Substitutions in a minibinder against an RNA 2',3'-cyclic phosphodiesterase

The starting design was a helical minibinder of 84 residues, and it had no reliably predicted position on its target, an RNA 2',3'-cyclic phosphodiesterase from a Bacteroidota bacterium. All the structures and binding changes described here were computed, and none was measured.

Target sequence: MTSVVPSPTLRTFIGVPLPASREMRNLLREWAGSFPRSSIKWADPAHWHLTLTFLGDTTPPQAESIGKELFARWENLPAFSIRLKGMGLFGGLNRPRVIWIGVDDEEGMLQRLKVDSDETALRHGFEPDERPFRPHLTLARPRLVREKSCLREMLDKYKDHDWGDVVVKEVIFFESRLRPEGAVHLPLRKFPFMAG

Starting binder sequence: MALTPEERERGKEIFKKAIEIYEKTEDADIVIDYIAKNLTREEIEYLLKVVSQIGGDDPYGLLFKDILSDVFQRMGLEKYFYYQ

A model of the two together, with the target as the first chain:
Amino acid sequence: MTSVVPSPTLRTFIGVPLPASREMRNLLREWAGSFPRSSIKWADPAHWHLTLTFLGDTTPPQAESIGKELFARWENLPAFSIRLKGMGLFGGLNRPRVIWIGVDDEEGMLQRLKVDSDETALRHGFEPDERPFRPHLTLARPRLVREKSCLREMLDKYKDHDWGDVVVKEVIFFESRLRPEGAVHLPLRKFPFMAG
Amino acid sequence: MALTPEERERGKEIFKKAIEIYEKTEDADIVIDYIAKNLTREEIEYLLKVVSQIGGDDPYGLLFKDILSDVFQRMGLEKYFYYQ
């Protein structure tokens, strides 16, 4: 039997790491304790991030070329601030799928990075998502939540909460690998911004 | 297998319409019924390909992977649809 083995690809995306504050880490522990084990898959705060462009299946030569173009676009940009704000639920209480924290991009710099990232993806044969950019931090993925009143109370309490400012110091080109315990995001290339 | 440009555009049109139905109803079961009753198997596969290209943290990506799992289960094809 003969077969053609396709060239290996990486599942990749371009994203912004979002370091968790002490307050958010403490609340995550409290929230994780308020729900039955395995009912909610909480994102590891060491890997919290915001996605700019998901590329999907990417060959190593594509990844190298994308990295070079993004470096050239971003090497002289300054660090900037965004604000984490609010909490929401996607999927509704009947089928909760994502608990997210909102992002205010008052300076417009995330939008600028989004445009750069999407244009680079297009130039390399990818088709970025055409939906409007709605920056967010995915906090958790509910699996089976029977205690919906607890979920509602959490969402109501934090729906307008101000989590504070985060300084964006870099963008990272990630490989995403799916493991039984959840996705693992490995940096392929980092794009640090100029510090003062 | 890669979709042709025409097949991909059809998948995107389907995804957009399915999102509109979800946003008006906020009820995934209505979207599941729409897909199961109104789309051919080929069209559902185009939609699956489009959804699979969405990042794993995207809320619509996660929602529609779940919706499509239920659709494929109704069709007796649950082995075809896995998270990777």
């Amino acid at each position: 039997m003969t077969s053609v083995v396709p060239s290996p690809t990486l599942r990749t995306f371009i994203g912004v790491p979002l370091p968790a504050s002490r307050e958010m880490r403490n609340l995550l522990r409290e929230w994780a304790g308020s729900f039955p084990r395995s009912s909610i898959k909480w994102a590891d705060p060491a890997h919290w991030h915001l996605t700019l462009t998901f590329l999907g299946d990417t060959t190593p030569p594509q990844a190298e070329s994308i990295g070079k173009e993004l470096f050239a676009r971003w090497e002289n940009l300054p660090a900037f601030s965004i604000r984490l704000k609010g909490m929401g639920l996607f999927g509704g209480l009947n089928r909760p799928r994502v608990i997210w924290i909102g992002v205010d991009d008052e300076e417009g710099m995330l939008q600028r990075l989004k445009v750069d990232s999407d244009e680079t993806a297009l130039r390399h044969g990818f088709e970025p998502d055409e939906r409007p950019f709605r920056p967010h931090l995915t906090l958790a993925r509910p699996r089976l939540v029977r205690e919906k009143s607890c979920l509602r109370e959490m969402l109501d309490k934090y729906k307008d909460h101000d989590w504070g400012d985060v300084v964006v110091k870099e963008v990272i080109f990630f490989e995403s690998r799916l493991r039984p315990e959840g996705a693992v995001h490995l940096p392929l290339r980092k794009f640090p911004f100029m510090a003062g | 297998m890669a979709l042709t440009p025409e097949e991909r555009e059809r998948g995107k049109e389907i995804f957009k319409k399915a999102i509109e139905i979800y946003e008006k109803t906020e009820d995934a079961d209505i979207v599941i019924d729409y897909i199961a009753k109104n789309l051919t198997r080929e069209e559902i596969e185009y939609l699956l390909k489009v959804v699979s290209q969405i990042g794993g943290d995207d809320p619509y990506g996660l929602l529609f992977k779940d919706i499509l799992s239920d659709v494929f289960q109704r069709m007796g094809l649950e082995k075809y649809f896995y998270y990777q």

Each mutant was made from the best binder so far, the baseline, and compared with it. Substitutions always refer to the binder.

I54E was flagged as a possible loss of affinity in the prediction. It put a carboxylate in place of a branched hydrophobic side chain in helix 3. Neither version could be placed on the target with confidence, so no contact explained the loss, and the starting design remained the baseline.

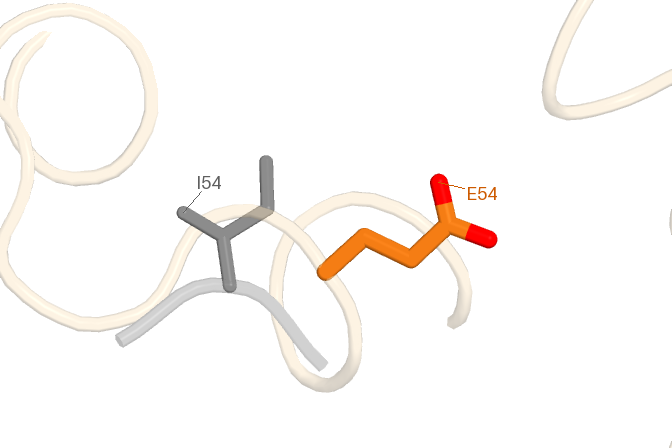
I54E with the old binder laid onto the new pose, the old side chain gray and the new one orange; target residues, blue in close-ups, are too distant to be drawn here. Only one of the repeated predictions is pictured each time, with dashes for its possible hydrogen bonds; the text counts only contacts that most of the models share.

Set against the baseline, R8H/P59V was indistinguishable in predicted binding. It traded a positive side chain in helix 1 for a mostly neutral one and removed a proline's backbone constraint in helix 4. The pose stayed uncertain, and neither substitution was kept.

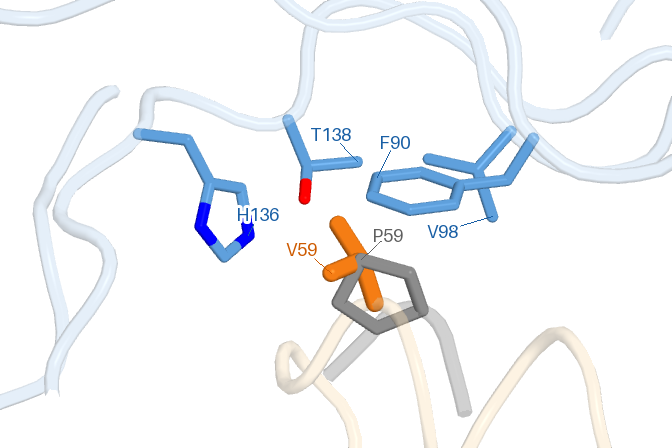
P59V with target residues F90, V98, H136 and T138.

The modelled binding of K12N paralleled the baseline's. A long, positive side chain in helix 1 became a short, neutral amide, but there was still no trustworthy interface to inspect. K12 stayed.

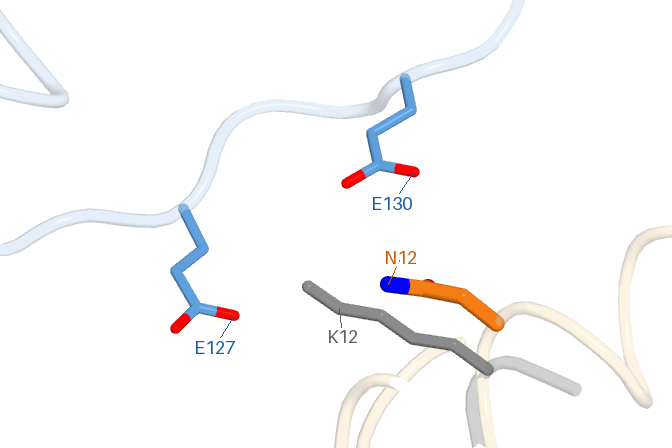
K12N with target residues E127 and E130.

The computed verdict on L62K was reduced binding. A charge in place of this helix 4 leucine could have spoiled hydrophobic packing, within the binder or against the target, although without a reliable pose that was only a guess. The leucine was retained.

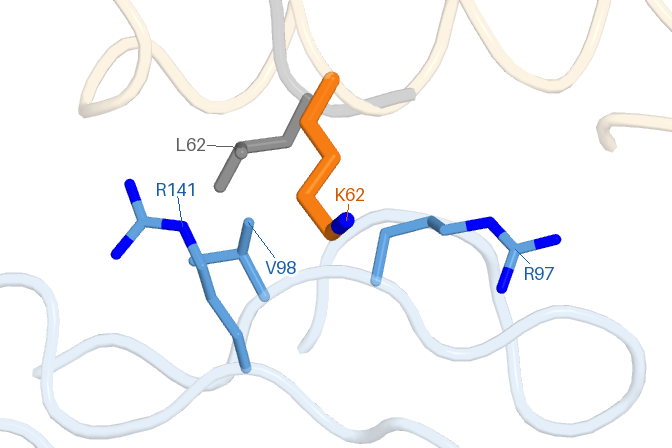
L62K with target residues R97, V98 and R141.

G56R/Q84M left predicted engagement of the target about the same. One loop exchanged a flexible glycine for a large cation, and the C-terminal residue became more hydrophobic. The binder still found no definite position, and the pair was dropped.

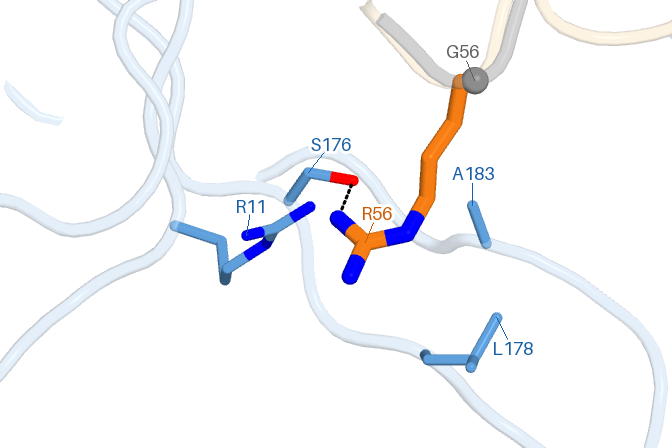
G56R with target residues R11, S176, L178 and A183.

Y60E/D66W registered as a possible drop in predicted affinity. Helix 4 swapped an aromatic ring for an acid at one position and an acid for an aromatic ring at another. With the placement unresolved and both changes made together, neither could be blamed. The baseline stood.

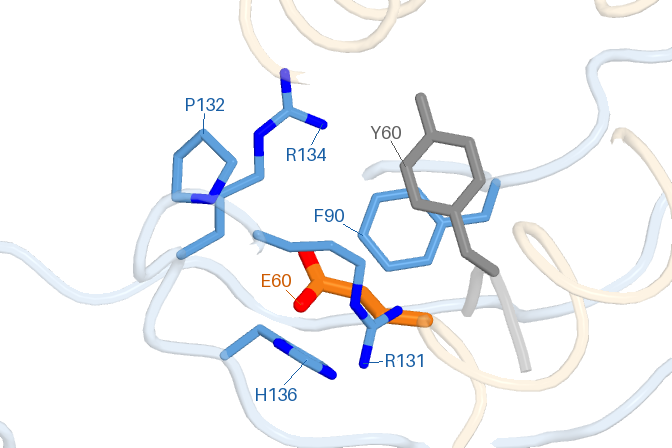
Y60E with target residues F90, R131, P132, R134 and H136.

Compared with the baseline, Y22F was inferior in modelled binding. Only a hydroxyl was removed from helix 1, which suggested that this group mattered, perhaps for a hydrogen bond. The poses were too doubtful to identify a partner. Y22 was retained.

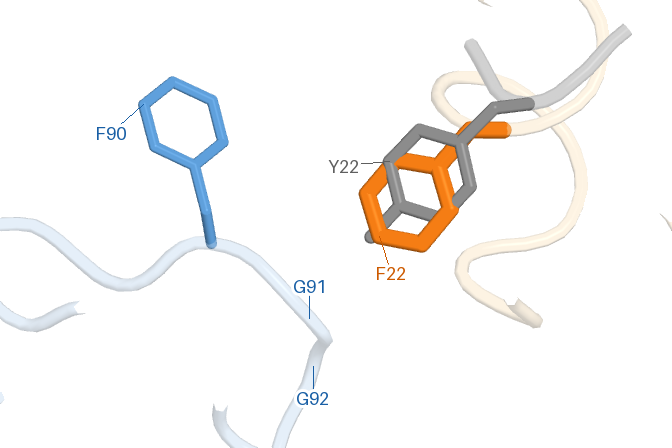
Y22F with target residues F90, G91 and G92.

F15Y/D66S far outperformed the baseline in predicted binding, and the binder now took up a well-defined position. In helix 4, S66 lay against target R97 and hydrogen-bonded to it through both side chain and backbone. In helix 1, Y15 only grazed target D129. An aspartate might seem the natural partner for an arginine, but the smaller serine may have allowed a closer approach. The contacts pointed toward S66, though no mutant separated the two substitutions. Both went into the new baseline.

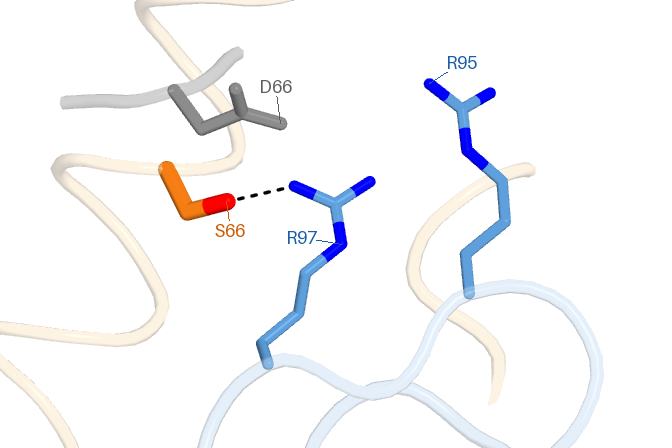
D66S with target residues R95 and R97.

For G55V, the predicted verdict was improved binding. The loop glycine had brushed target T51 and F54, and the valine made similarly light contact with target F54, D129 and R131, so local packing explained little. Elsewhere, binder Y15 now rested on target D129 and hydrogen-bonded to it. Binder D57 exchanged its packing against target H49 for a hydrogen bond, and lost a backbone hydrogen bond to target T138. Valine restricts the backbone much more than glycine does, so it may have shifted how the binder was seated. V55 was carried forward.

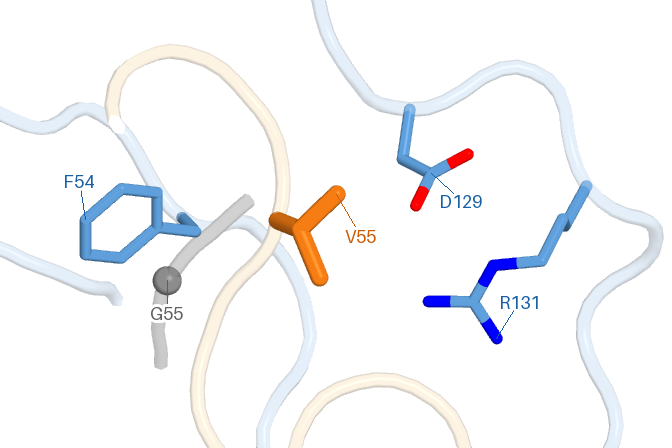
G55V with target residues F54, D129 and R131, the old binder laid onto the new pose.

The outcome of K12R/R41D/Y83F was a loss in modelled engagement. Binder K12 had formed a salt bridge with target E127, and arginine preserved that bridge while also packing against the glutamate. Binder positions 41, in helix 3, and 83, near the C terminus, had no consistent target contact before or after. The contacts therefore did not account for the loss, though the charge reversal at 41 might have affected the binder's own fold. All three were discarded.

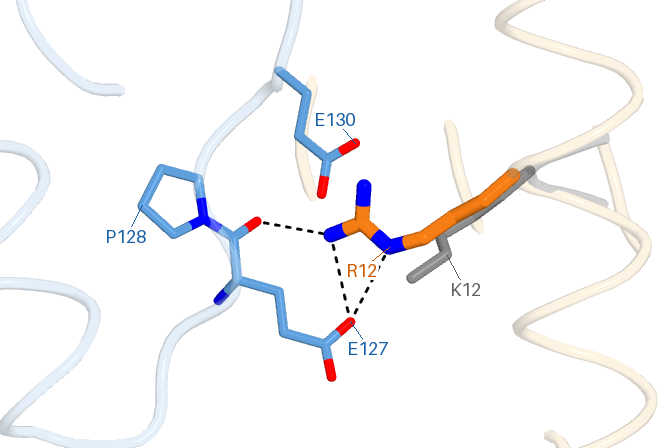
K12R with target residues E127, P128 and E130.

The prediction flagged Y22I/I54L as a possible affinity loss. Binder Y22 had hydrogen-bonded to the backbone of target G91, whereas isoleucine made no lasting contact. Binder I54 had skimmed target F54, E127 and D129, and leucine reached only F54. Salt bridges from binder R8 to target E127 and from binder E23 to target R134 also disappeared, as did the packing of binder A28 against target G91. Together with Y22F, this suggested that the tyrosine hydroxyl helped anchor helix 1, although I54L could have contributed. Neither was kept.

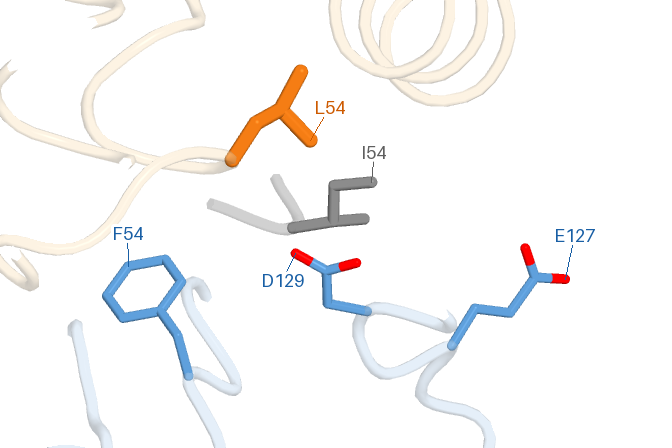
I54L with target residues F54, E127 and D129.

Beside the baseline, I30V was indistinguishable in computed binding. This helix 2 position made no steady contact with the target in either form. Binder D29 lost a salt bridge to target R97, and binder R74 came near the similarly charged target R95, but neither shift carried an evident cost. I30 stayed.

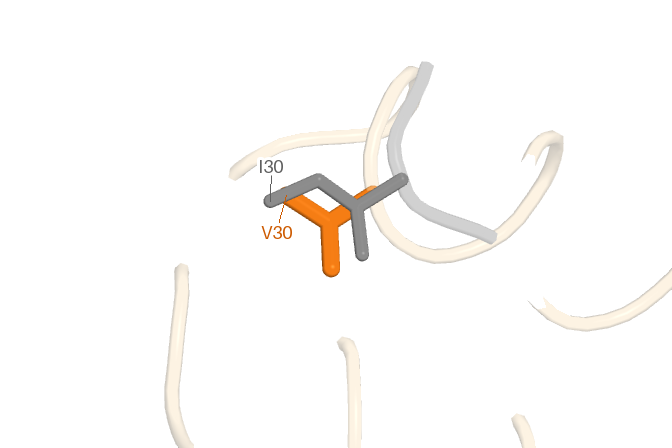
I30V, with no target residue close enough to be drawn.

Q73R matched the baseline in predicted binding. Neither the glutamine nor the arginine engaged the target from this part of helix 4, so the added charge probably lay outside the interface. It was not carried forward.

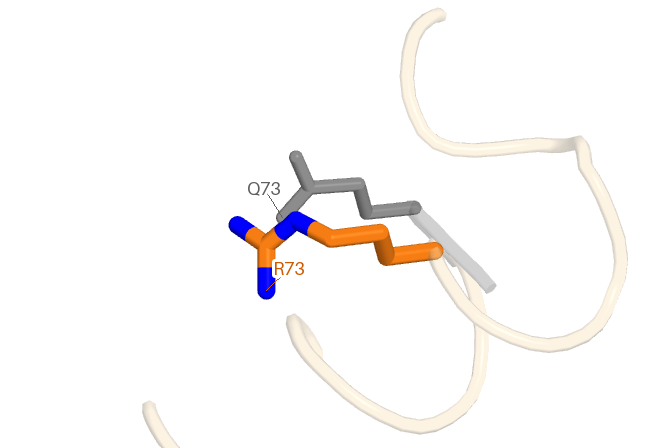
Q73R, with no target residue near enough to appear.

The computed verdict on G56F/L62W/D70Y was greatly reduced binding, and the binder could no longer be placed reliably. In the baseline, binder G56 had lightly touched target F54, binder L62 had nestled against target T138 and R141, and binder D70 had formed salt bridges with target R95 and R97. Three bulky aromatics may have overcrowded the interface, with the loss of the acid removing those bridges as well. A preference for leucine at 62 would also fit L62K, but the damage here could not be apportioned. The mutant was set aside.

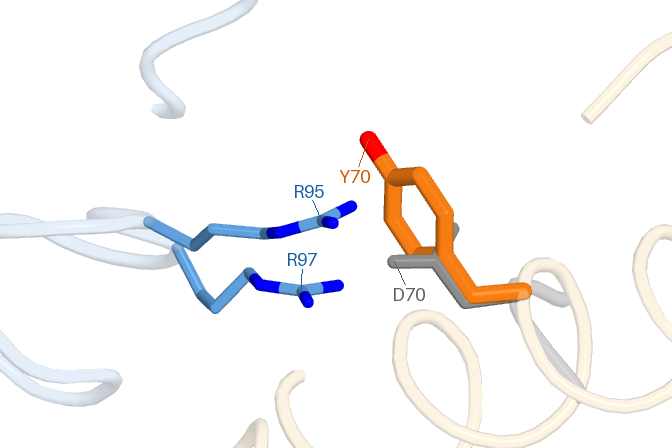
D70Y with target residues R95 and R97, the mutant laid onto the earlier design's pose.

E26K/Q53R/D70S brought an improvement in predicted engagement. Binder E26, in a loop, had just reached target G91 and G92, and the lysine made no persistent contact. In helix 3, Q53 had only grazed target F54 and L55, whereas the longer, positive R53 formed a salt bridge with target D57. Binder S70 replaced the aspartate's salt bridges with a hydrogen bond to target R97, so an acid was evidently not essential there.

Other contacts shifted too. Binder S52 settled against target L178, and binder V55 gained a backbone hydrogen bond to target R11. Binder R8 and K12 gave up their salt bridges to target E127, with K12 bonding to its backbone instead, and binder Y15 lost its hydrogen bond to target D129. The R53 bridge was a plausible source of the gain, but no substitution was tested alone. All three were kept.

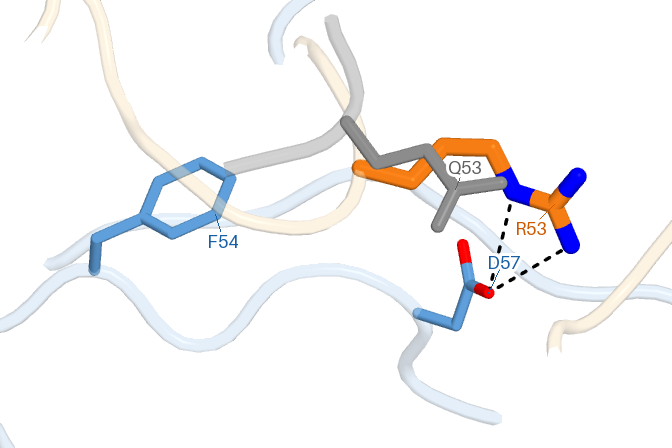
Q53R with target residues F54 and D57, the old binder laid onto the new pose.

The best design was therefore F15Y/E26K/Q53R/G55V/D66S/D70S. It had a confidently modelled interface and was predicted to bind far better than the start.

Final binder sequence: MALTPEERERGKEIYKKAIEIYEKTKDADIVIDYIAKNLTREEIEYLLKVVSRIVGDDPYGLLFKSILSSVFQRMGLEKYFYYQ

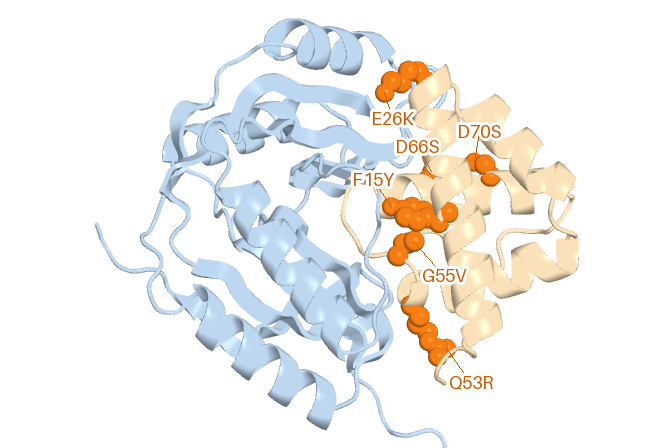
The whole final complex, with the target pale blue, the binder pale orange and the side chains that differ from the start as orange spheres.

Against this target, the predictions favored a hydrophobic patch on helix 4, with binder P59, Y60, L62 and L63 covering the surface formed by target F90, V98, W100, H136, T138 and R141. Beside it, target R97 was suited by small hydroxyl side chains at binder 66 and 70, with packing from binder L63 and I67. On helix 1, the favored arrangement had a tyrosine at 22 for the backbone of target G91, Y15 and I19 against target R131, and an acid at 23 for target R134. Binder arginines at 8 and 53 paired with target D57, while the binder's own D57 and the backbone at S52 and V55 held target R11. Valine was preferred to glycine at 55.

The predictions argued against removing the binder's Y22 hydroxyl, putting glutamate at 54 or lysine at 62, and loading 56, 62 and 70 with aromatics together. Single substitutions away from the interface, at 30 and 73, offered no predicted gain.